The target is an OmpR/PhoB-type domain-containing protein from Erysipelotrichaceae.

Target sequence: MNQNLENAIVLQDGLFYDPDLEEIVFNEKKLPLTFSQQKVVRTLLDQKGAVVNRKALMQELWQTDTYISEGSLTTCVSRLRSRLKNLGMPDPIRTKKGIGYYIP

Starting nanobody, numbered sequentially along the chain: QVQLQESGGGLVQAGGSLRLSCAASGTISNILEMGWYRQAPGKERELVASILFNGRIDYADSVKGRFTISRDNAKNTVYLQMNSLKPEDTAVYYCAVTLLNQRGRTERTTYWGQGTQVTVSS

Co-folded model of the target and the binder:
Amino acid sequence: MNQNLENAIVLQDGLFYDPDLEEIVFNEKKLPLTFSQQKVVRTLLDQKGAVVNRKALMQELWQTDTYISEGSLTTCVSRLRSRLKNLGMPDPIRTKKGIGYYIP
Amino acid sequence: QVQLQESGGGLVQAGGSLRLSCAASGTISNILEMGWYRQAPGKERELVASILFNGRIDYADSVKGRFTISRDNAKNTVYLQMNSLKPEDTAVYYCAVTLLNQRGRTERTTYWGQGTQVTVSS
Repeated sequence: MNQNLENAIVLQDGLFYDPDLEEIVFNEKKLPLTFSQQKVVRTLLDQKGAVVNRKALMQELWQTDTYISEGSLTTCVSRLRSRLKNLGMPDPIRTKKGIGYYIP
Repeated sequence: QVQLQESGGGLVQAGGSLRLSCAASGTISNILEMGWYRQAPGKERELVASILFNGRIDYADSVKGRFTISRDNAKNTVYLQMNSLKPEDTAVYYCAVTLLNQRGRTERTTYWGQGTQVTVSS
């Protein structure tokens, strides 16, 4: 039995999140997440496909004792999406325009 | 359903080499692990080698340095290159593939092949 399998989470077909290393994995390619990106991904996964509104996401990021504006949330998600694209990985995050984000 | 097709087993003299292949077919997504297990008569099935979704590899101590696992993601195929074979490597070798259920995100299903006989004569 392989103990490393215990915590892996599917984001979408073939795309995994490894919470032990805080990485997104696709075809053995690895994308280490920044702290803010970790919080976003974990919060969206915790909601099991439901849209998480922008205010709720900003509140999760605030738990780091750092003020984060709405622009900073948009930048965090945009940078994660750009990093995924640059590595040829699919983007698991969906936008509900004007409301927030989700992972289906 | 996932079906596993092993090949490459046979009879070989000690010191020889064999290469096992296992092709997975059917509805295949979210492969968490692909690997090889073996079972000698009267013994429990044991891990030989596995490769994880993130590329990490685990080998049984008894095969380190002699066996190499690899995979071809495009073909959903896992290979086991077995060099410097010994009589104690004689066993039925089974391919195993573990998938994650996308709906549950953490539910796992392991599929097993029918097995391929490897016999190493002294």

All structures and changes in binding described here were computed, and none was measured.

## Candidate 1: four replacements across the loops

The first candidate combined N30H, G55N, L100F and R108V. In the starting nanobody, Asn30 of CDR1 lay against target Val10 and Phe16 and hydrogen-bonded to the Gly14 backbone, while Gly55 of CDR2 grazed target Glu28. In CDR3, Leu100 touched target Ala8 and Phe16, and Arg108 rested on target Leu5 and Glu6, hydrogen-bonding to their backbone.

Predicted affinity decreased, and the starting sequence remained the working design. The candidate could not be placed reliably on the target. Valine cannot make arginine's side-chain hydrogen bonds, and the new rings may have crowded the interface, but no single replacement could be blamed.

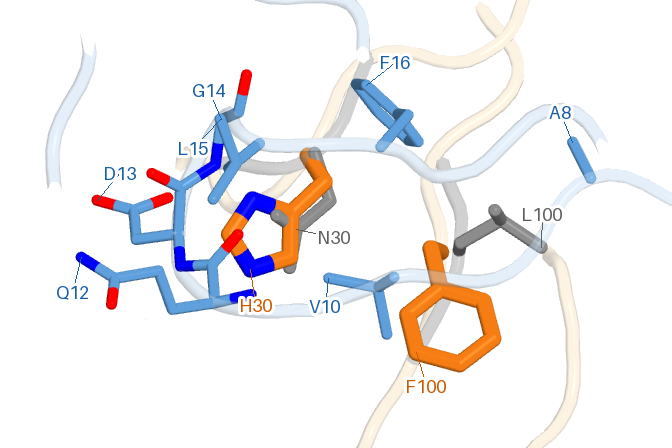
N30H and L100F laid onto the starting pose near target Val10, Gly14 and Phe16, with old side chains in gray, new ones in orange and target residues in blue. Dashes in these pictures mark polar contacts in a single prediction; the text goes by what most predictions agree on, which may be fewer bonds.

## Candidate 2: CDR2 and CDR3 together

Next came F53R, L100K, T106S and R108K. The nanobody's Phe53, in CDR2, covered target Ala8, Phe16 and Val25, and Thr106, in CDR3, brushed target Ala8 and Ile9. Leu100 and Arg108 had their starting contacts.

This set decreased predicted affinity and was dropped. No dependable binding arrangement emerged. Positions 53 and 100 had both placed a charge against a nonpolar surface, a plausible cause, although the effects could not be separated.

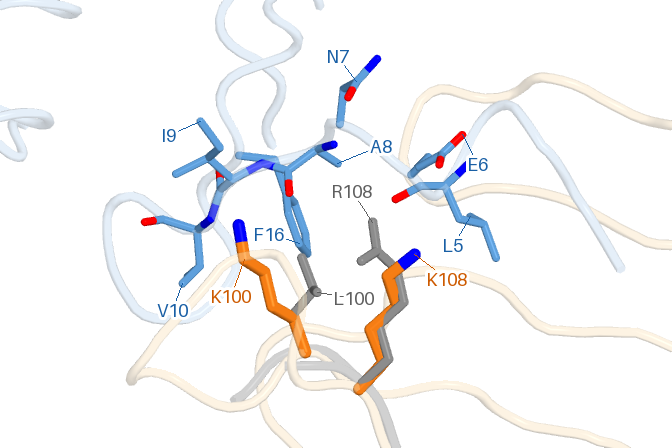
R108K and L100K laid onto the starting pose near target Leu5, Glu6, Ala8 and Phe16.

## Candidate 3: position 53

F53Y added a hydroxyl to the CDR2 ring that sat on target Ala8, Phe16 and Val25.

Predicted affinity increased, and this became the working design. Tyr53 kept the same partners. The ring presumably preserved the hydrophobic fit while its hydroxyl suited the polar edge of the patch, near target Asp18, though the contacts showed no clear gain.

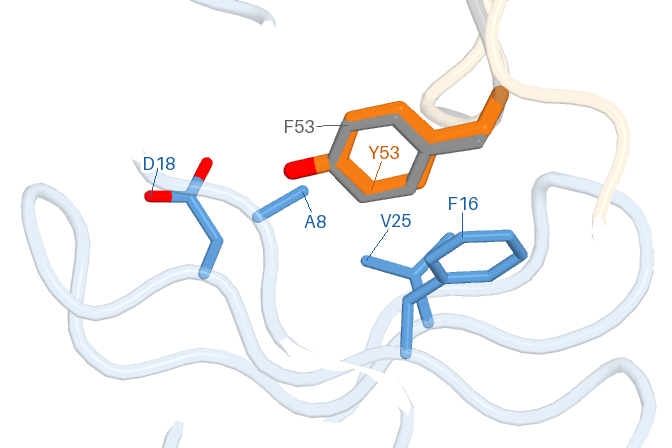
F53Y beside target Ala8, Phe16, Asp18 and Val25.

## Candidate 4: position 32

L32E put an acid in place of a CDR1 leucine that leaned on target Leu5 and Phe16.

The result was a large decrease in predicted affinity, so Leu32 stayed. The model gave no trustworthy complex. Burying a carboxylate against hydrophobic side chains costs it its surrounding water, which probably explains the loss.

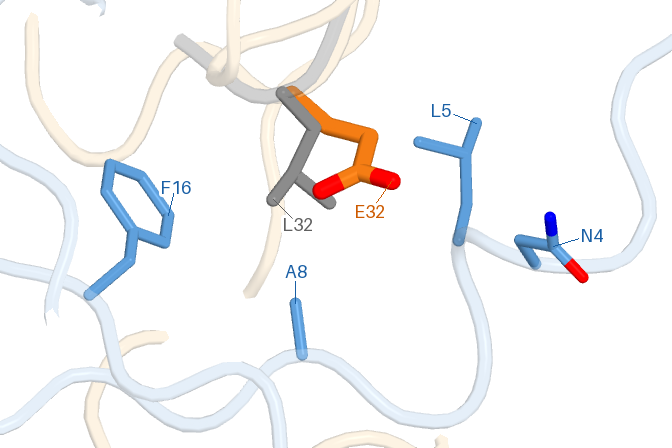
L32E laid onto the working design's pose near target Leu5, Ala8 and Phe16.

## Candidate 5: position 53 again

Y53R exchanged the CDR2 tyrosine, still seated on target Ala8, Phe16 and Val25, for arginine.

Predicted affinity decreased sharply, and tyrosine was retained. The candidate's position on the target was uncertain. Phenylalanine and tyrosine had both been accommodated here, suggesting that the patch favored an aromatic ring over a flexible, charged chain.

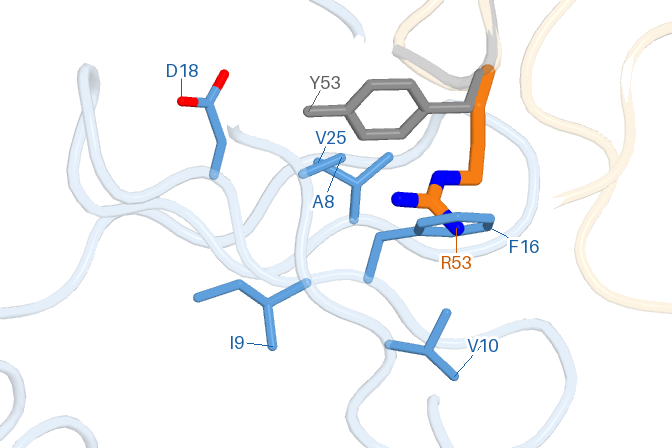
Y53R laid onto the working design's pose near target Ala8, Phe16, Asp18 and Val25.

## Candidate 6: position 105

R105N shortened a CDR3 arginine. It had made backbone hydrogen bonds to the target in the starting model, but in this comparison it only lay against target Ile9.

Predicted affinity was essentially unchanged, and the working design kept Arg105. Asn105 found no lasting partner, and the nanobody's Glu33 lost its contact with target Leu5. The arginine apparently contributed little at this stage.

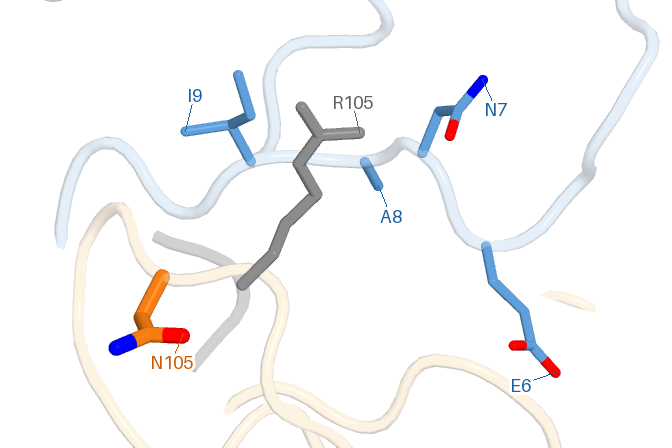
R105N near target Glu6, Asn7, Ala8 and Ile9.

## Candidate 7: position 31

I31V trimmed a carbon from a CDR1 residue that only skimmed target Phe16.

There was no appreciable change in predicted affinity, and the replacement was not adopted. Val31 skimmed Phe16 too, so this position seemed peripheral to the interface.

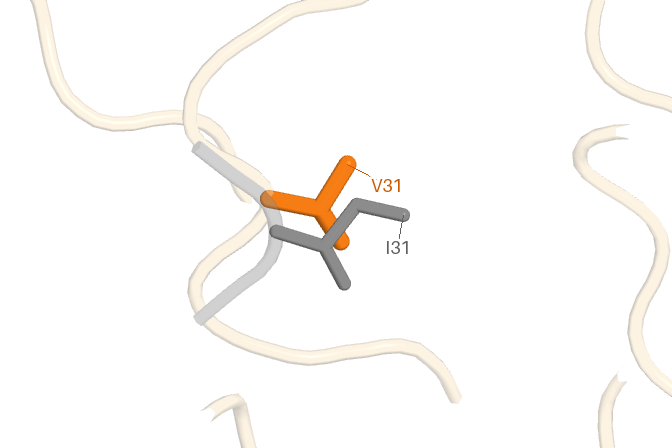
I31V, with no target residue close enough to be drawn.

## Candidate 8: position 30

N30L replaced the CDR1 asparagine that touched target Val10 and Phe16 and hydrogen-bonded to the Gly14 backbone.

A steep decrease in predicted affinity followed, and Asn30 remained. The modelled placement was unreliable. Leucine is similar in size but has no amide, so the site likely depended on asparagine's particular combination of shape and hydrogen bonding.

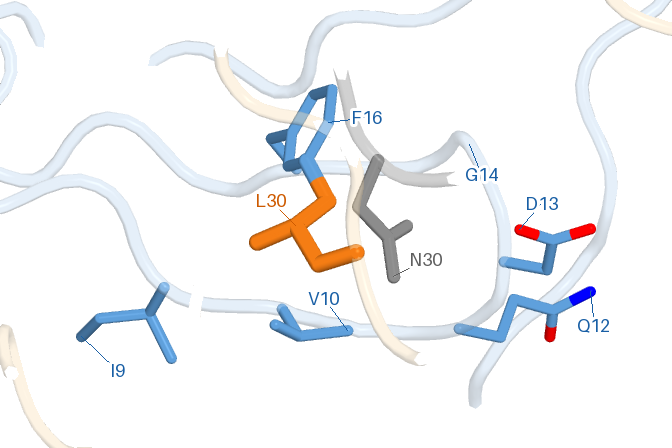
N30L near target Val10, Asp13, Gly14 and Phe16.

## Candidate 9: two CDR3 positions

L100V was paired with R108K. In the working design, Leu100 met target Val10, while Arg108 lay along target Glu6 and hydrogen-bonded to the Leu5 and Glu6 backbone.

Together they increased predicted affinity, and both were carried forward. Val100 touched target Phe16 as well as Val10, whereas Lys108 made only light contact with Leu5 and Glu6. A compact hydrophobic residue may have fitted better at 100, with lysine preserving the positive charge near Glu6, but neither was tested alone.

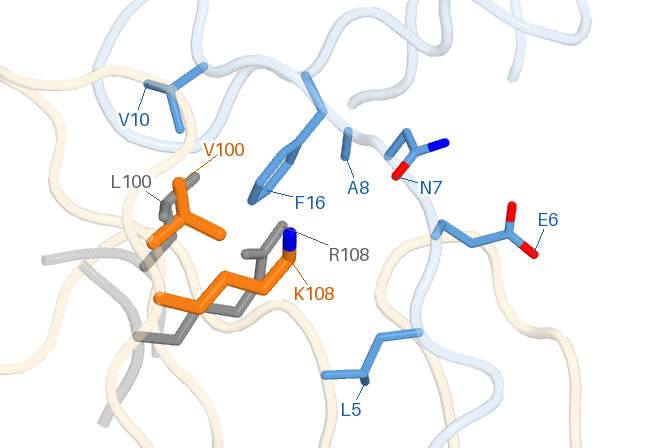
R108K and L100V near target Leu5, Glu6, Val10 and Phe16.

## Candidate 10: two CDR1 positions

This candidate carried N30Q and E33S. The nanobody's Asn30 still contacted target Val10, Phe16 and the Gly14 backbone, and Glu33 hydrogen-bonded to target Asn2 and touched Leu5.

Predicted affinity decreased greatly, and neither replacement was kept. No convincing pose was found. Glutamine may have been too long for its site, or serine too short to replace glutamate's contacts.

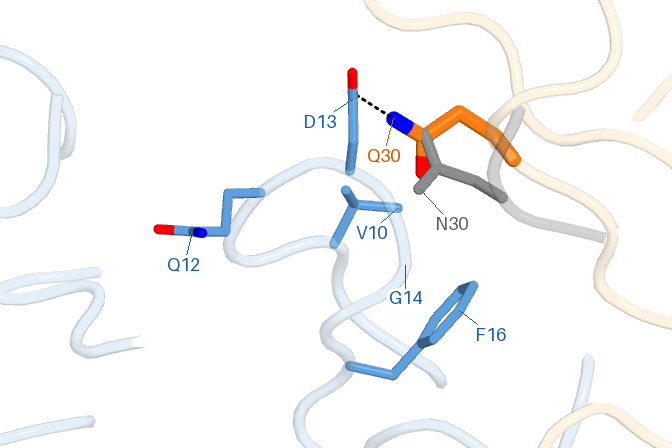
N30Q near target Val10, Asp13, Gly14 and Phe16.

## Candidate 11: position 56

R56T changed a CDR2 arginine that had no consistent contact with the target.

On its own, it produced a large decrease in predicted affinity and was set aside. The complex could not be modelled with confidence, which the contacts did not explain. One possibility is that removing a positive charge weakened attraction to this acidic target face.

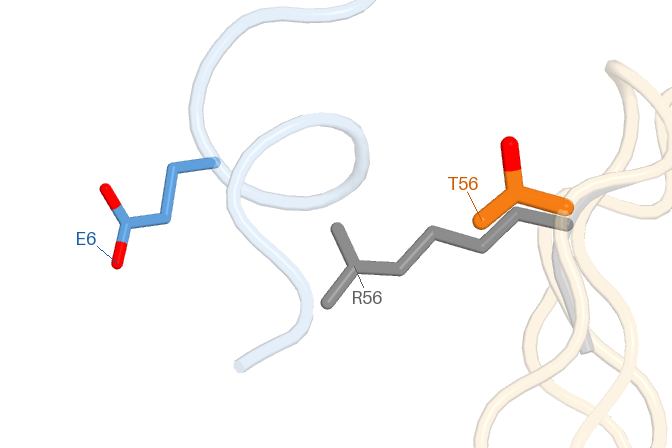
R56T near target Glu6.

## Candidate 12: positions 54 and 55

N54E and G55I altered neighboring CDR2 residues. Asn54 rested against target Val25, and Gly55 just reached target Glu28.

Predicted affinity decreased markedly, leaving the working design as it was. The binding geometry was unresolved. The new glutamate might have been repelled by target Glu28, and isoleucine might have strained a turn that relied on glycine's flexibility.

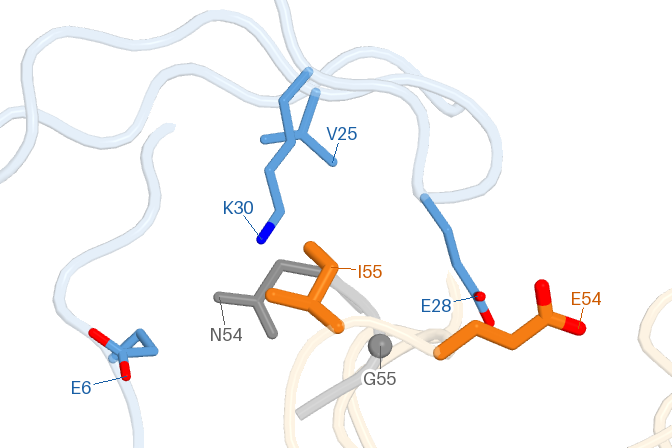
G55I and N54E laid onto the working design's pose near target Val25, Glu28 and Lys30.

## Candidate 13: all three loops

E33K, L52Y, R56T and N101S came together. Glu33 in CDR1 hydrogen-bonded to target Asn2 and touched Leu5, as did Leu52 in CDR2 in the case of Leu5. Neither Arg56 nor CDR3's Asn101 had a steady target partner.

Predicted affinity increased, and all four entered the working design. Lys33 formed a salt bridge with target Glu6, and Tyr52 hydrogen-bonded to the same glutamate while staying against Leu5. Thr56 also met target Leu5, Ser101 grazed target Val10, and the nanobody's Leu32 gained contact with Glu6.

The group seemed to complement both the acidic Glu6 and its hydrophobic neighbor, though the credit could not be divided. R56T had been harmful alone, so its effect may have depended on context, with Lys33 perhaps making up the lost charge.

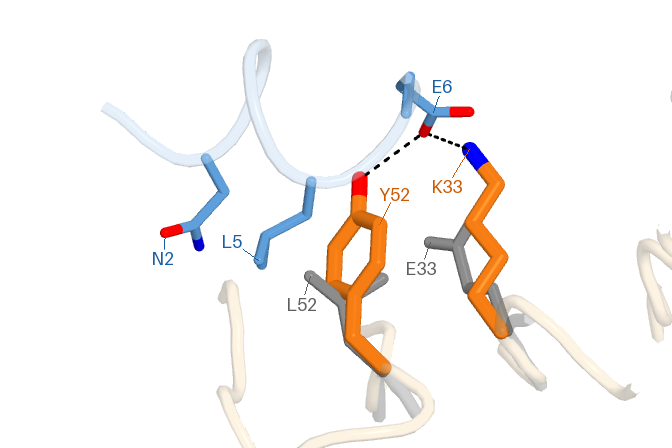
L52Y and E33K near target Asn2, Leu5 and Glu6.

## Candidate 14: position 52

Y52L restored the original CDR2 leucine, removing the tyrosine that touched target Leu5 and hydrogen-bonded to Glu6.

The reversal decreased predicted affinity, so Tyr52 stayed. Leu52 still met Leu5 but could not make the hydrogen bond. The nanobody's Tyr53 also lost contact with target Leu5, although Lys33 settled against Glu6. This isolated a benefit of Tyr52, probably its ability to provide both nonpolar contact and a hydroxyl.

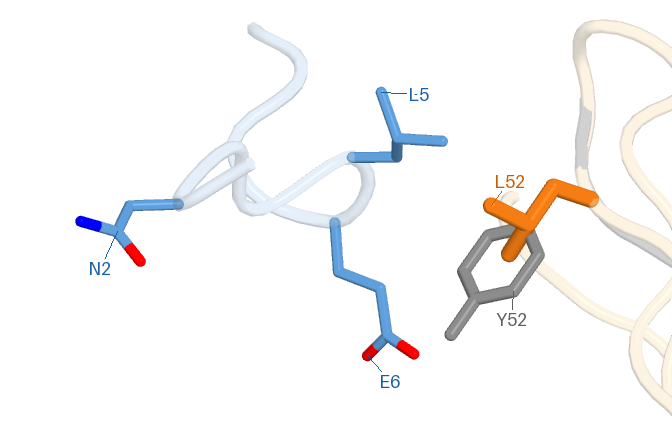
Y52L near target Asn2, Leu5 and Glu6.

## Candidate 15: position 104

G104T added a side chain at a CDR3 glycine that had no persistent target contact.

Predicted affinity increased, making this the working design. Thr104 did not engage the target either. The nanobody's Arg105 gained contact with target Val10, while Tyr53 lost a hydrogen bond to target Asp18 and Thr106 moved off target Ile9. These mixed shifts did not explain the gain, though threonine may have steadied the loop.

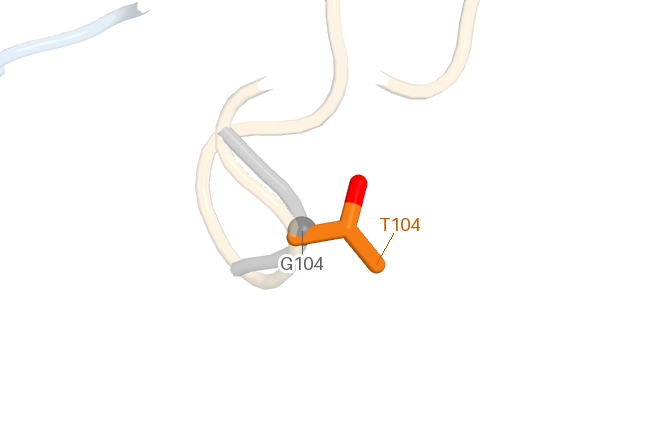
G104T, with no target residue near enough to be drawn.

## Candidate 16: back to position 30

N30Q was tried alone, lengthening the CDR1 residue that lay against target Val10 and hydrogen-bonded to the Gly14 backbone.

Predicted affinity decreased, and Asn30 was retained. Gln30 kept those interactions and also touched and hydrogen-bonded to target Asp13. However, the nanobody's Gln102 lost its contact with target Gln12 and its hydrogen bond to the Asp13 backbone. The longer amide appeared to gain a partner at the expense of CDR3.

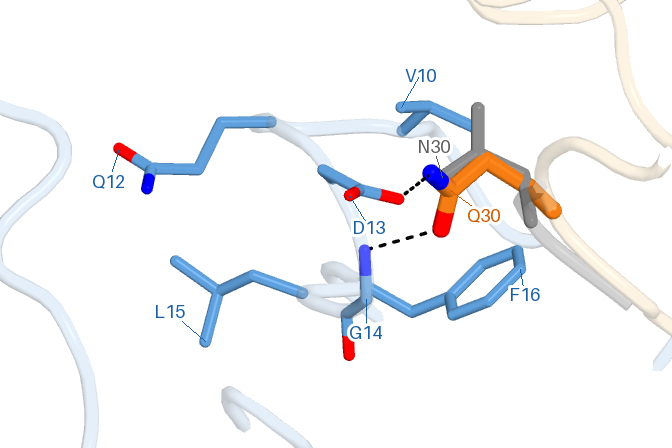
N30Q near target Val10, Gln12, Asp13 and Gly14.

## The resulting design

Candidate 15 was the best overall, with a confidently modelled interface and a large increase in predicted affinity over the start. It carried E33K, L52Y, F53Y, R56T, L100V, N101S, G104T and R108K.

Final sequence: QVQLQESGGGLVQAGGSLRLSCAASGTISNILKMGWYRQAPGKERELVASIYYNGTIDYADSVKGRFTISRDNAKNTVYLQMNSLKPEDTAVYYCAVTLVSQRTRTEKTTYWGQGTQVTVSS

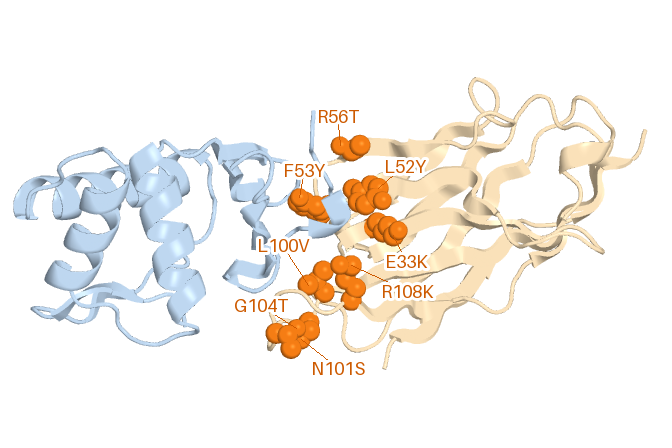
The final complex, with the target in pale blue, the nanobody in pale orange and the side chains that differ from the start as orange spheres.

## What the target wants

The predictions favor nonpolar cover for target Leu5, Ala8, Val10, Phe16 and Val25, supplied mainly by an aromatic residue at nanobody position 53, preferably tyrosine, with compact Val100 and uncharged Leu32. Around target Glu6 they favor positive charge and hydrogen-bond donors, as in Lys33, Lys108 and Tyr52, of which only Tyr52 was shown individually to help.

They also favor a short amide at nanobody position 30, reaching the target's Gly14 backbone while leaving room for Gln102, and threonine at 104. In the final model, the nanobody's Arg105 hydrogen-bonded to the backbone of target Val10, Leu11, Ile103 and Pro104, though it had been replaceable earlier, and framework Arg71 formed a salt bridge with target Glu28.

The predictions argue against glutamate at nanobody position 32, arginine at 53, leucine or glutamine at 30, combining an acid at 54 with bulk at 55, and introducing Thr56 without accompanying changes.